# Designing a nanobody against a RelE/ParE family toxin

The target is a type II toxin-antitoxin system RelE/ParE family toxin from Terriglobia.

Target sequence: MKPFVLTKRAKQDVDEIWDYIAIDNGEAADRVMQALEEGMLRLAKNHGTGHWREELTDKRHRFLLVHSYLIIYRPNTKPLQIVRVLHSSRDVQGILGTLPDAQ

Starting nanobody, numbered sequentially along the chain: QVQLVESGGGLVQAGGSLRLSCAASGSSVSSHLNGWYRQAPGKQRELVAAIARNGRLGYADSVKGRFTISRDNAKNTVYLQMNSLKPGDTAVYYCNLYSSVTFETSNYWGQGTQVTVSS

The two are predicted to dock like this:
């Protein structure tokens, strides 16, 4: 039983990250996936592990950096909801403005 | 069950061409990173060419400009066109389907097809 759930877009993010790395090195891609999943498990156990980024949000989203990847989640959901997983160099603020509405 | 069947290998003179095929069943080539690897006796298996789920291509430096990977989703088949073959291309060539879907990995290999390039 996983104590977290990924949105459809977060699932796509994770798979795209794997694809990008794996074309060159499948073992490296799998290691990054393992690190991301472990990060999400830590967040589910203690959702306060992440940080607020006031410049990016009105405190409705929290962030955890794992290697070069930012896990973006909503605190206090059950199970924990992973909204996006983005390389830290991307336009996170612009991307957050396009997040789909939760239903 | 996923099965990958390579064909198209054989003996060819240097400078010649071969086209390898990898027919997949039990899983879709379009849902995986598709790869061709090769292994010569006494050497480690090495990536030759890859095509990602989104169509992005990768090639080993030693084969760039000579080899072309392609995929036919309707036939569920991956191809490797090998031109300007050299004796150093002699190896067993393996087809690989590899993916991660939301942390769930799958990795399938064919049995291999021998390519022998004579001088």
């Amino acid at each position: 039983m996983k104590p977290f759930v990924l949105t459809k877009r977060a699932k796509q993010d994770v798979d795209e990250i794997w694809d990008y790395i794996a074309i060159d090195n499948g073992e490296a891609a799998d290691r990054v996936m393992q690190a991301l999943e472990e990060g999400m498990l830590r967040l589910a156990k203690n959702h306060g592990t992440g940080h607020w980024r006031e410049e990016l949000t009105d405190k409705r989203h929290r962030f955890l950096l794992v290697h070069s990847y930012l896990i973006i989640y909503r605190p206090n959901t059950k199970p924990l909801q992973i909204v996006r997983v983005l390389h830290s160099s991307r336009d996170v603020q612009g991307i957050l403005g396009t997040l789909p509405d939760a239903q | 069950q996923v099965q990958l069947v390579e064909s198209g290998g054989g003996l060819v003179q240097a400078g010649g061409s071969l086209r390898l095929s990898c027919a997949a069943s039990g899983s879709s080539v379009s849902s995986h990173l598709n790869g061709w690897y090769r292994q010569a006796p006494g050497k480690q298996r090495e990536l030759v060419a890859a095509i990602a789920r989104n169509g992005r291509l990768g090639y080993a430096d030693s084969v760039k400009g000579r080899f072309t990977i392609s995929r036919d989703n309707a036939k569920n088949t991956v191809y490797l066109q090998m031109n300007s073959l050299k004796p150093g291309d002699t190896a067993v060539y393996y087809c690989n389907l590899y993916s991660s879907v939301t942390f769930e990995t799958s990795n399938y290999w064919g049995q291999g097809t021998q390519v022998t390039v004579s001088s």

All structures and effects on binding come from a computer model, not from measurement.

## CDR1 and CDR3 around the target's Trp18

The first round gives the nanobody arginine in place of Leu33, threonine in place of Ser100 and glycine in place of Thr102. Predicted affinity decreases sharply. Leu33 covers the target's Trp18, Ala22 and Ile23, whereas arginine reaches only Trp18. Thr100 gives up serine's packing on that ring, and Gly102 loses a backbone hydrogen bond to the target's Asp15. The starting design remains the running best.

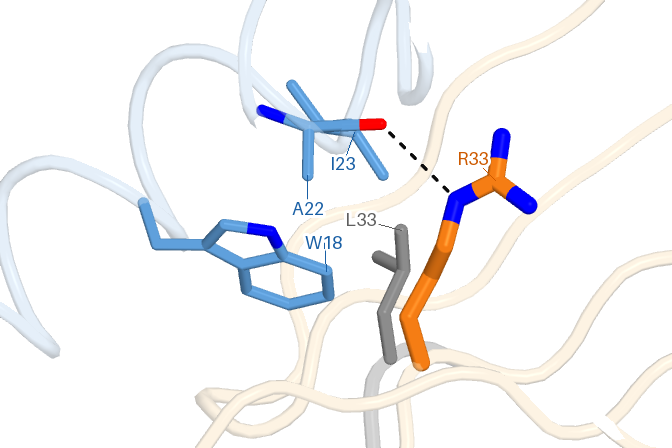
Arginine in place of Leu33 near the target's Trp18, Ala22 and Ile23, with the old side chain gray, the new one orange and target residues blue. In every panel, a dashed line is a polar contact in that particular model; only those that persist from model to model count as bonds in the text.

Round 2 tries arginine in place of Ile51, histidine in place of Tyr98 and threonine in place of Ser100. The modelled interaction gets stronger. Thr100 now hydrogen-bonds to the target's Trp18 and Asp30 and packs on Trp18 and Met33, plausibly because it offers both a hydroxyl and a methyl group. His98 keeps tyrosine's contacts except a hydrogen bond to the target's Gly26 backbone, while Arg51 only grazes the target's Ile23. All three swaps enter the running best.

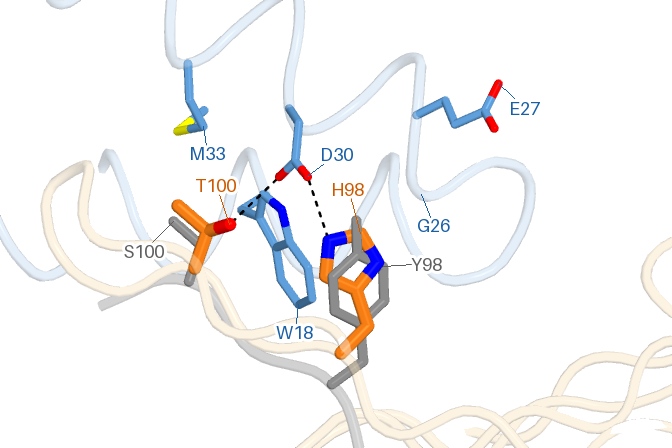
Histidine in place of Tyr98 and threonine in place of Ser100, with the target's Trp18, Gly26, Asp30 and Met33.

## Position 103 and the hydrophobic patch

Round 3, with phenylalanine in place of Leu33, histidine in place of Arg56 and serine in place of Phe103, is far inferior by the score. The nanobody's Phe103 lies across a largely hydrophobic patch on the target: Phe4, Leu6, Val14, Met33, Leu36, Glu37 and Met40. Small, polar serine leaves it for the target's Lys2, probably the main cost. Phe33 adds contact with the target's Asp19, but His56 has no steady partner and His98 loses its bond to the target's Asp30.

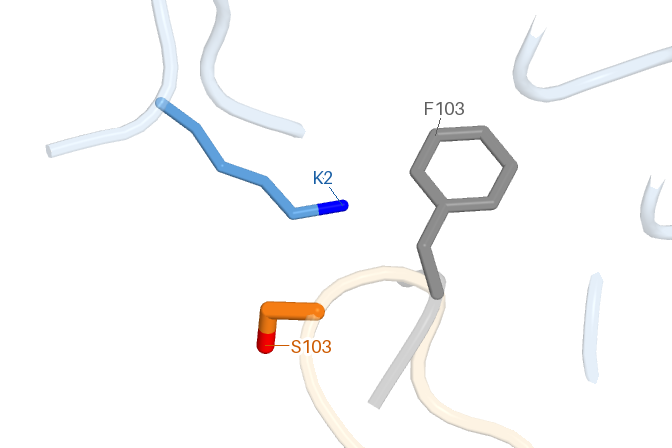
Serine in place of Phe103 near the target's Lys2, with the old binder laid onto the new pose.

With valine in place of Ala52, phenylalanine in place of Ser99 and histidine in place of Phe103, round 4 makes the modelled interaction much weaker. No reliable pose emerges, so explanations are tentative. Histidine keeps a ring but may be too polar for the patch, and the other swaps add bulk where small residues only skim the target.

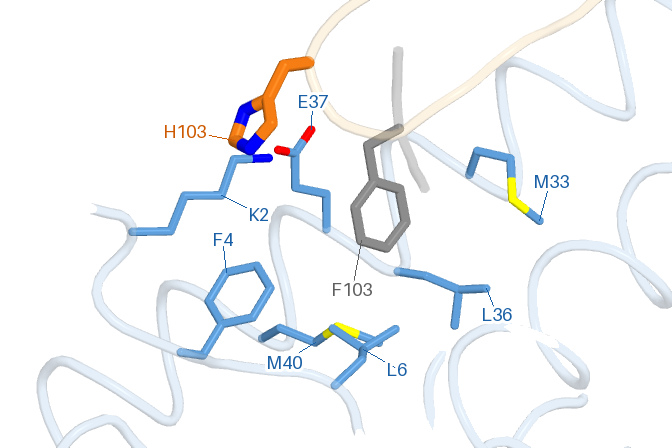
Histidine in place of Phe103, overlaid on the earlier pose beside the target's Phe4, Leu6, Met33 and Met40.

Round 5 brings tyrosine in place of Leu33, asparagine in place of Arg53 and isoleucine in place of Phe103. Predicted affinity decreases steeply, and the placement is uncertain. Asparagine cannot reproduce Arg53's salt bridge to the target's Asp19, and isoleucine, though hydrophobic, lacks the broad face of a ring.

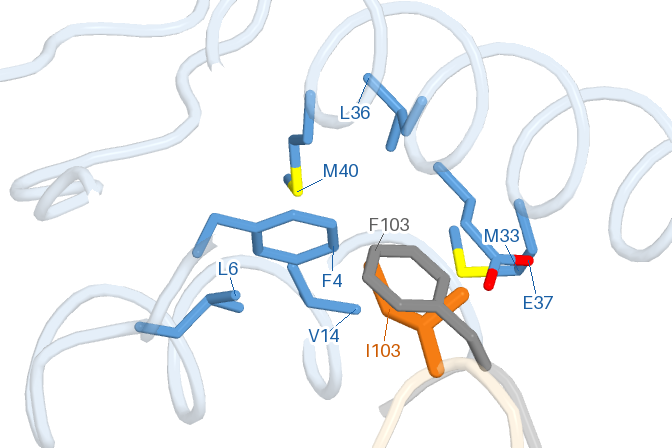
Isoleucine in place of Phe103, with the target's Phe4, Val14, Met33, Leu36 and Met40.

## The loops along the target's helices

Arginine in place of Leu33, tyrosine in place of His98 and isoleucine in place of Thr105 make round 6 far inferior by the score. The model settles on no pose. Arg33 and Tyr98 also occur together in round 1, so these two long side chains may be poor neighbours near the target's Trp18, although neither round isolates the pair.

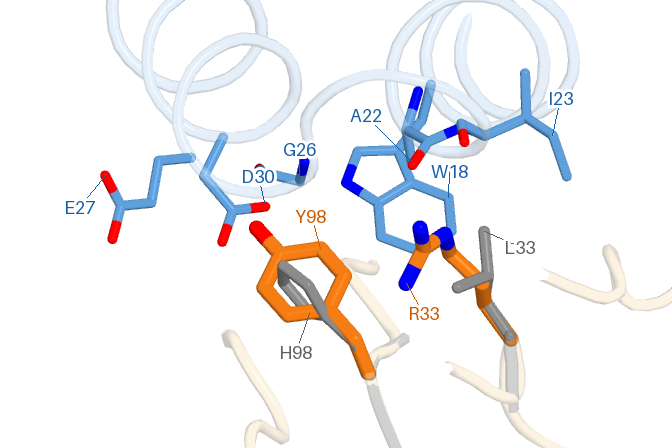
Arginine in place of Leu33 and tyrosine in place of His98, overlaid on the earlier pose near the target's Trp18, Ala22 and Asp30.

In round 7 the nanobody takes leucine in place of Ala52, asparagine in place of Val101 and tyrosine in place of Thr105. The modelled interaction gets much weaker, with no dependable pose. The original residues only brush the target's Ile23, Asp15 and Asp30, respectively, so lost contacts explain little. Crowding or altered loop shape is possible.

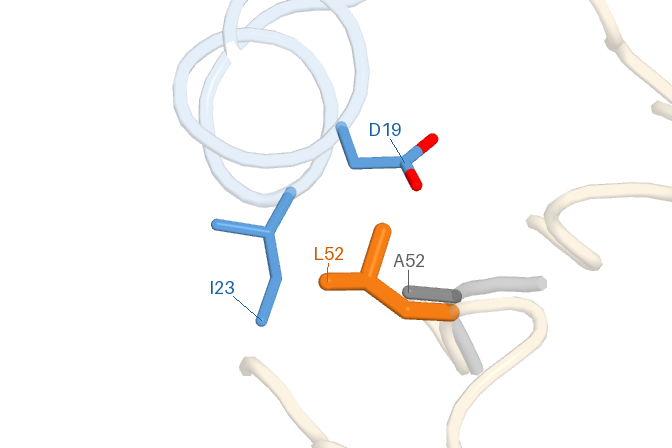
Leucine in place of Ala52, beside the target's Asp19 and Ile23.

Round 8 combines phenylalanine in place of Arg53, tyrosine in place of Arg56 and leucine in place of Phe103. Predicted affinity decreases greatly, and the binding position is unresolved. Two positive charges disappear from CDR2, which faces an acidic stretch of the target, and leucine probably covers less of the hydrophobic patch.

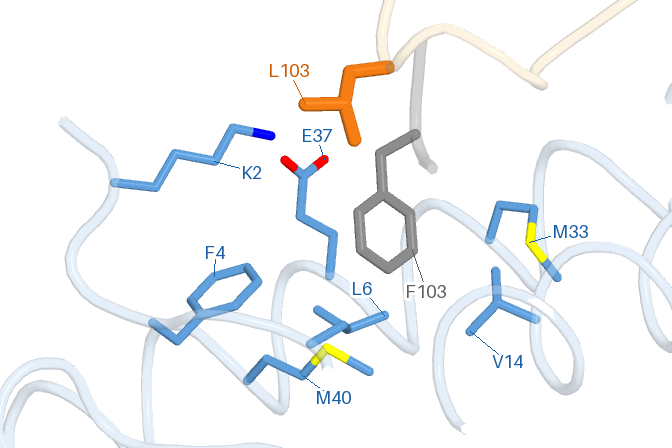
Leucine in place of Phe103, overlaid on the earlier pose with the target's Phe4, Val14, Met33 and Met40.

Round 9 introduces arginine in place of Leu33, glycine in place of Thr102 and lysine in place of Glu104. Predicted affinity increases. Arg33 packs on the target's Trp18 and Ala22, trading contact with Ile23 for a hydrogen bond to the Ala22 backbone. Gly102 keeps the backbone bond to the target's Asp15, which needs no side chain. Lys104 has no steady contact, though its charge may suit this acidic surface.

Arg33 and Gly102 also appear in round 1, so their value seems to depend on the surrounding residues. All three swaps join the running best.

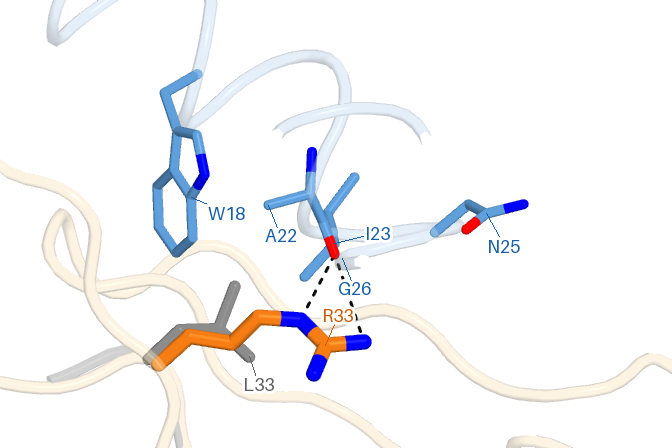
Arginine in place of Leu33, with the target's Trp18, Ala22 and Ile23.

## Around the target's Trp18 and Asp30

Round 10 has glutamate in place of His98, arginine in place of Thr100 and isoleucine in place of Val101. It is far inferior by the score. Where histidine makes a hydrogen bond to the target's Asp30, glutamate brings a like charge, which probably repels. Arg100 still packs on the target's Trp18 and Met33 but makes neither of threonine's hydrogen bonds, and Ile101 finds no steady partner.

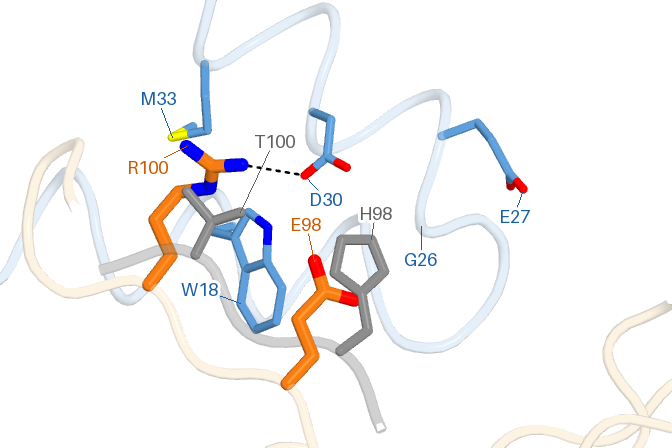
Glutamate in place of His98 and arginine in place of Thr100, with the target's Trp18, Asp30 and Met33.

Histidine in place of Arg33, tyrosine in place of Arg53 and aspartate in place of Thr100 follow in round 11. The modelled interaction gets far weaker and yields no trustworthy pose. Both arginines that pack on the target's Trp18 are gone, and Asp100 would put a negative charge beside the target's Asp30.

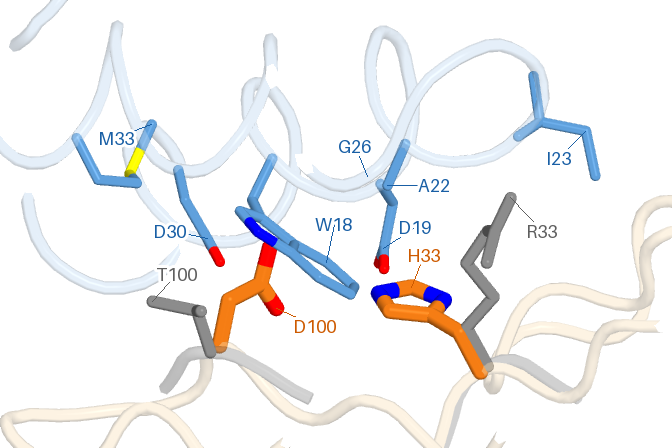
Histidine in place of Arg33 and aspartate in place of Thr100, overlaid on the earlier pose near the target's Trp18, Ala22 and Asp30.

Round 12 uses isoleucine in place of Ser99, tyrosine in place of Thr100 and lysine in place of Phe103, and predicted affinity decreases sharply. Lys103 touches only the target's Glu37, leaving the hydrophobic patch uncovered. Tyr100 keeps threonine's packing without its hydrogen bonds, Ile99 makes no steady contact, and Gly102 loses its backbone bond. A new hydrogen bond from the nanobody's Thr105 to the target's Asp30 apparently cannot compensate.

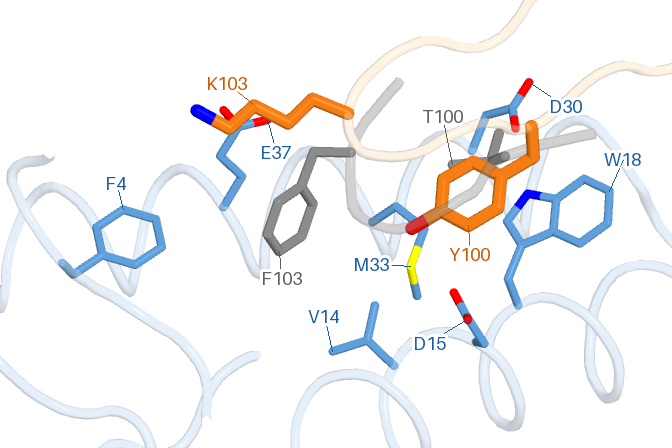
Lysine in place of Phe103 and tyrosine in place of Thr100, with the target's Phe4, Trp18, Met33 and Glu37.

With tyrosine in place of Arg33, glutamine in place of Arg51 and valine in place of Thr105, round 13 is far inferior by the score. Tyr33 packs on the target's Trp18 and Ala22 but lacks arginine's hydrogen bond, while Gln51 and Val105 lose their light contacts. The unchanged Thr100 also loses both hydrogen bonds, suggesting that swaps can unsettle the wider interface.

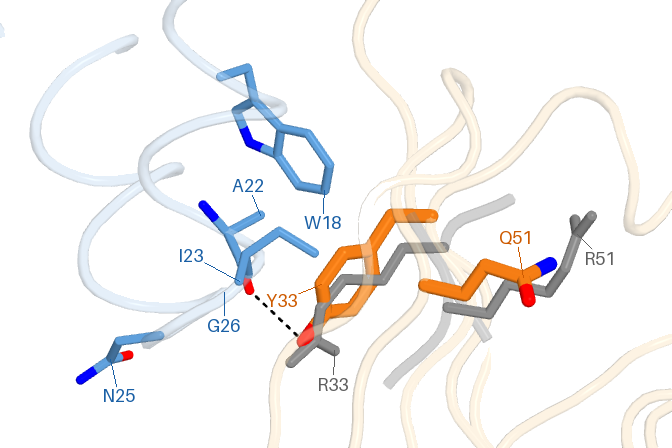
Tyrosine in place of Arg33 and glutamine in place of Arg51, with the target's Trp18, Ala22 and Ile23.

Round 14 installs serine in place of Ala50, phenylalanine in place of His98 and methionine in place of Thr105. The modelled interaction gets much weaker, and the pose is in doubt. Phenylalanine cannot hydrogen-bond to the target's Asp30 as histidine and tyrosine can. Ala50 and Thr105 lie at the fringe of the interface, so their contacts offer little explanation.

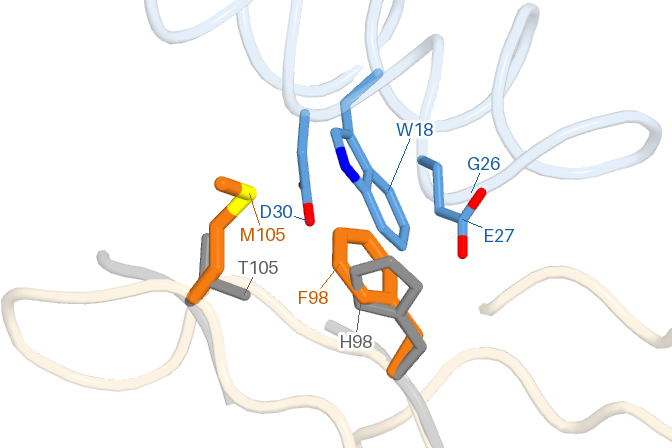
Phenylalanine in place of His98 and methionine in place of Thr105, overlaid on the earlier pose near the target's Trp18, Gly26 and Asp30.

Round 15 tests serine in place of Ala52, leucine in place of Thr100 and tryptophan in place of Phe103. Predicted affinity is about unchanged. Trp103 covers phenylalanine's patch plus the target's Leu6, Ser52 packs on the target's Ile23, and Arg53 gains a salt bridge to the target's Asp15. Leu100 retains packing, but the hydrogen bonds from positions 100 and 102 vanish. Gains and losses seem to cancel, and the running best stays.

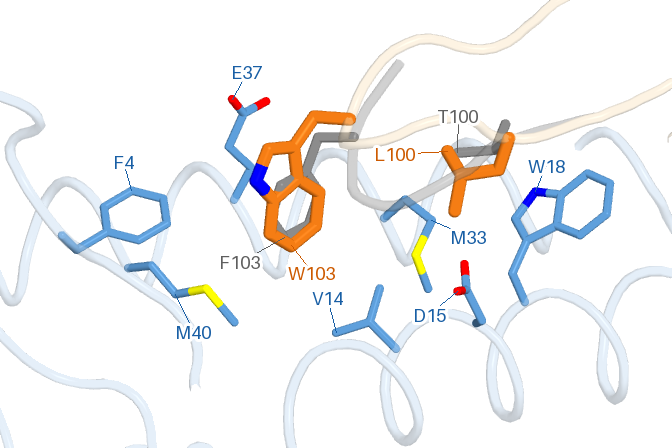
Tryptophan in place of Phe103 and leucine in place of Thr100, with the target's Phe4, Val14, Trp18, Met33 and Met40.

## CDR2 and the target's Asp19

Proline in place of Arg51, threonine in place of Arg53 and phenylalanine in place of Arg56 make up round 16. Predicted affinity decreases steeply, with no convincing pose. CDR2 loses three positive charges, including the partner of the target's Asp19, and proline may distort its backbone.

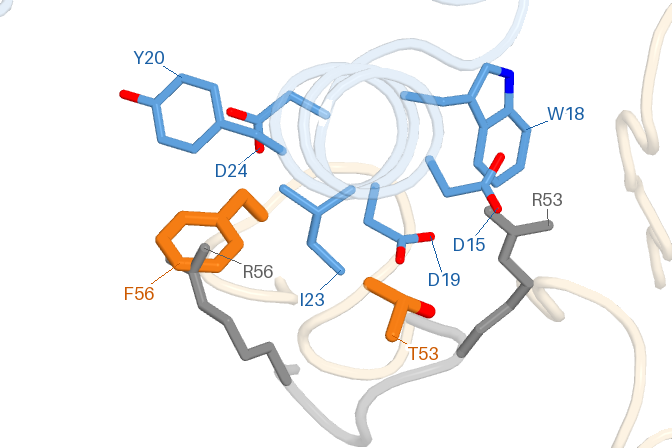
Threonine in place of Arg53 and phenylalanine in place of Arg56, overlaid on the earlier pose near the target's Trp18, Asp19 and Tyr20.

Round 17, with glutamine in place of Arg53, lysine in place of Arg56 and glutamate in place of Thr105, is far inferior by the score. The model cannot place it reliably. Lysine preserves the charge at 56, but glutamine cannot form a salt bridge, and Glu105 may repel the target's Asp30.

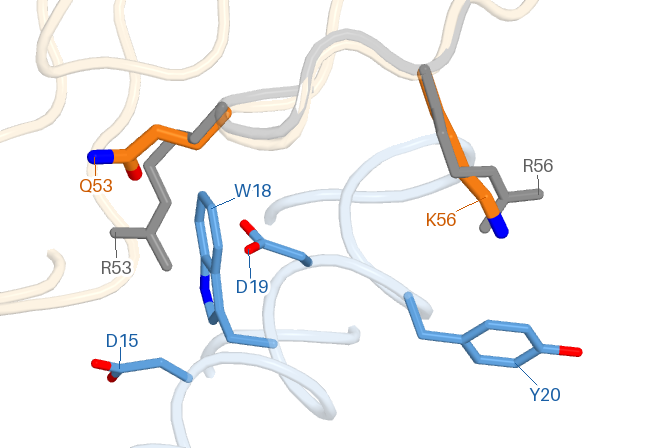
Glutamine in place of Arg53 and lysine in place of Arg56, overlaid on the earlier pose near the target's Asp15, Asp19 and Tyr20.

In round 18 come tyrosine in place of Arg53, methionine in place of Leu57 and serine in place of Gly102. The modelled interaction gets much weaker, and the pose shifts. Tyr53 only grazes the target's Asp15, without arginine's salt bridge or packing on Trp18. Ser102 loses the backbone bond, Met57 has no steady contact, and Phe103 slips off the target's Leu36.

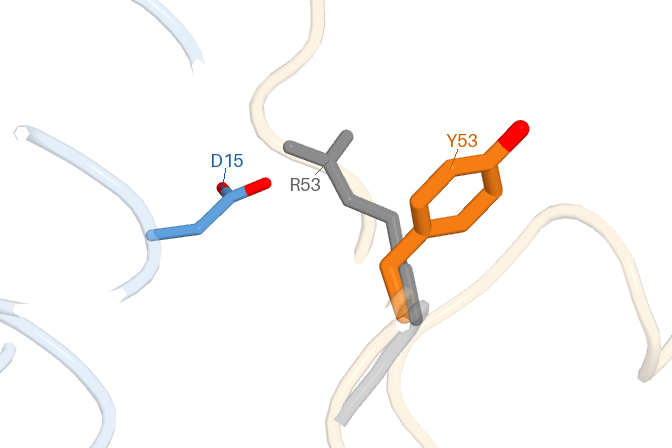
Tyrosine in place of Arg53 near the target's Asp15, with the old binder laid onto the new pose.

Round 19 pairs tyrosine in place of Arg53 with isoleucine in place of Leu57 and alanine in place of Phe103. Predicted affinity decreases greatly, and no credible pose is found. Removing both the salt bridge and the ring on the hydrophobic patch probably matters more than the mild swap at 57.

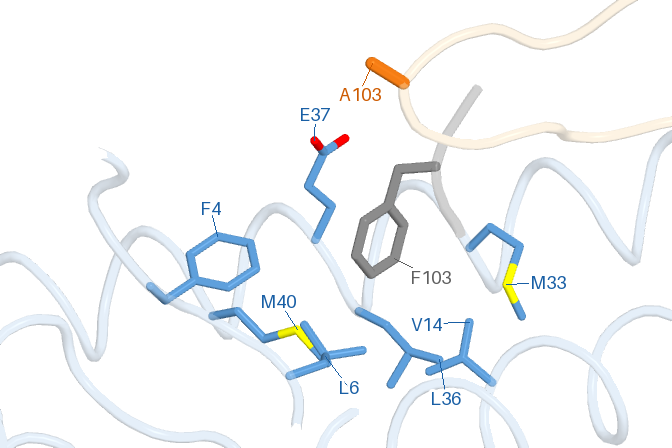
Alanine in place of Phe103, overlaid on the earlier pose with the target's Phe4, Val14, Met33, Leu36 and Met40.

## The whole interface

The overall best is the round 9 design, carrying Arg33, Arg51, His98, Thr100, Gly102 and Lys104. It is far superior to the start by the score, and its interface is predicted with confidence.

Final sequence: QVQLVESGGGLVQAGGSLRLSCAASGSSVSSHRNGWYRQAPGKQRELVAARARNGRLGYADSVKGRFTISRDNAKNTVYLQMNSLKPGDTAVYYCNLHSTVGFKTSNYWGQGTQVTVSS

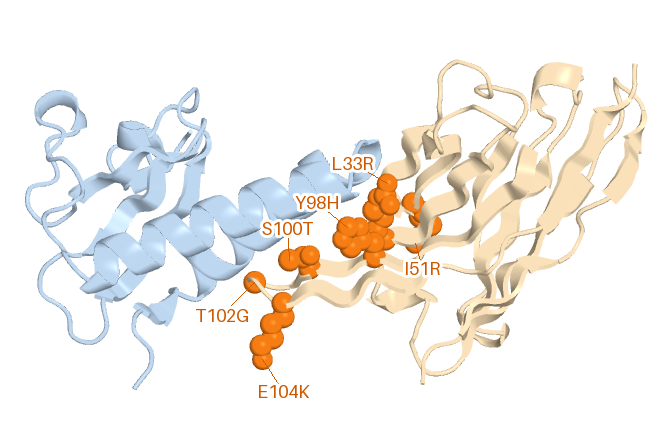
The final complex, with the target pale blue, the nanobody pale orange and side chains that differ from the start as orange spheres.

Every round changes several residues together, so preferences at single positions are inferences. The predictions favor a large aromatic side chain at nanobody position 103, phenylalanine or possibly tryptophan, over the target's Phe4, Val14, Met33, Leu36 and Met40. They favor arginine at 53, bridging to the target's Asp19 and packing on Trp18.

Around that same tryptophan, they favor histidine at 98 and threonine at 100, both hydrogen-bonded to the target's Asp30, although leucine at 100 is tolerated in one combination. Arginine at 33 bonds to the target's Ala22 backbone in the design with His98. The backbone at 102 holds the target's Asp15, and the framework's Leu47 rests on the target's Asp24.

The predictions argue against small, aliphatic or polar residues at 103, removing the positive charge at 53, and placing acidic side chains near the target's Asp30.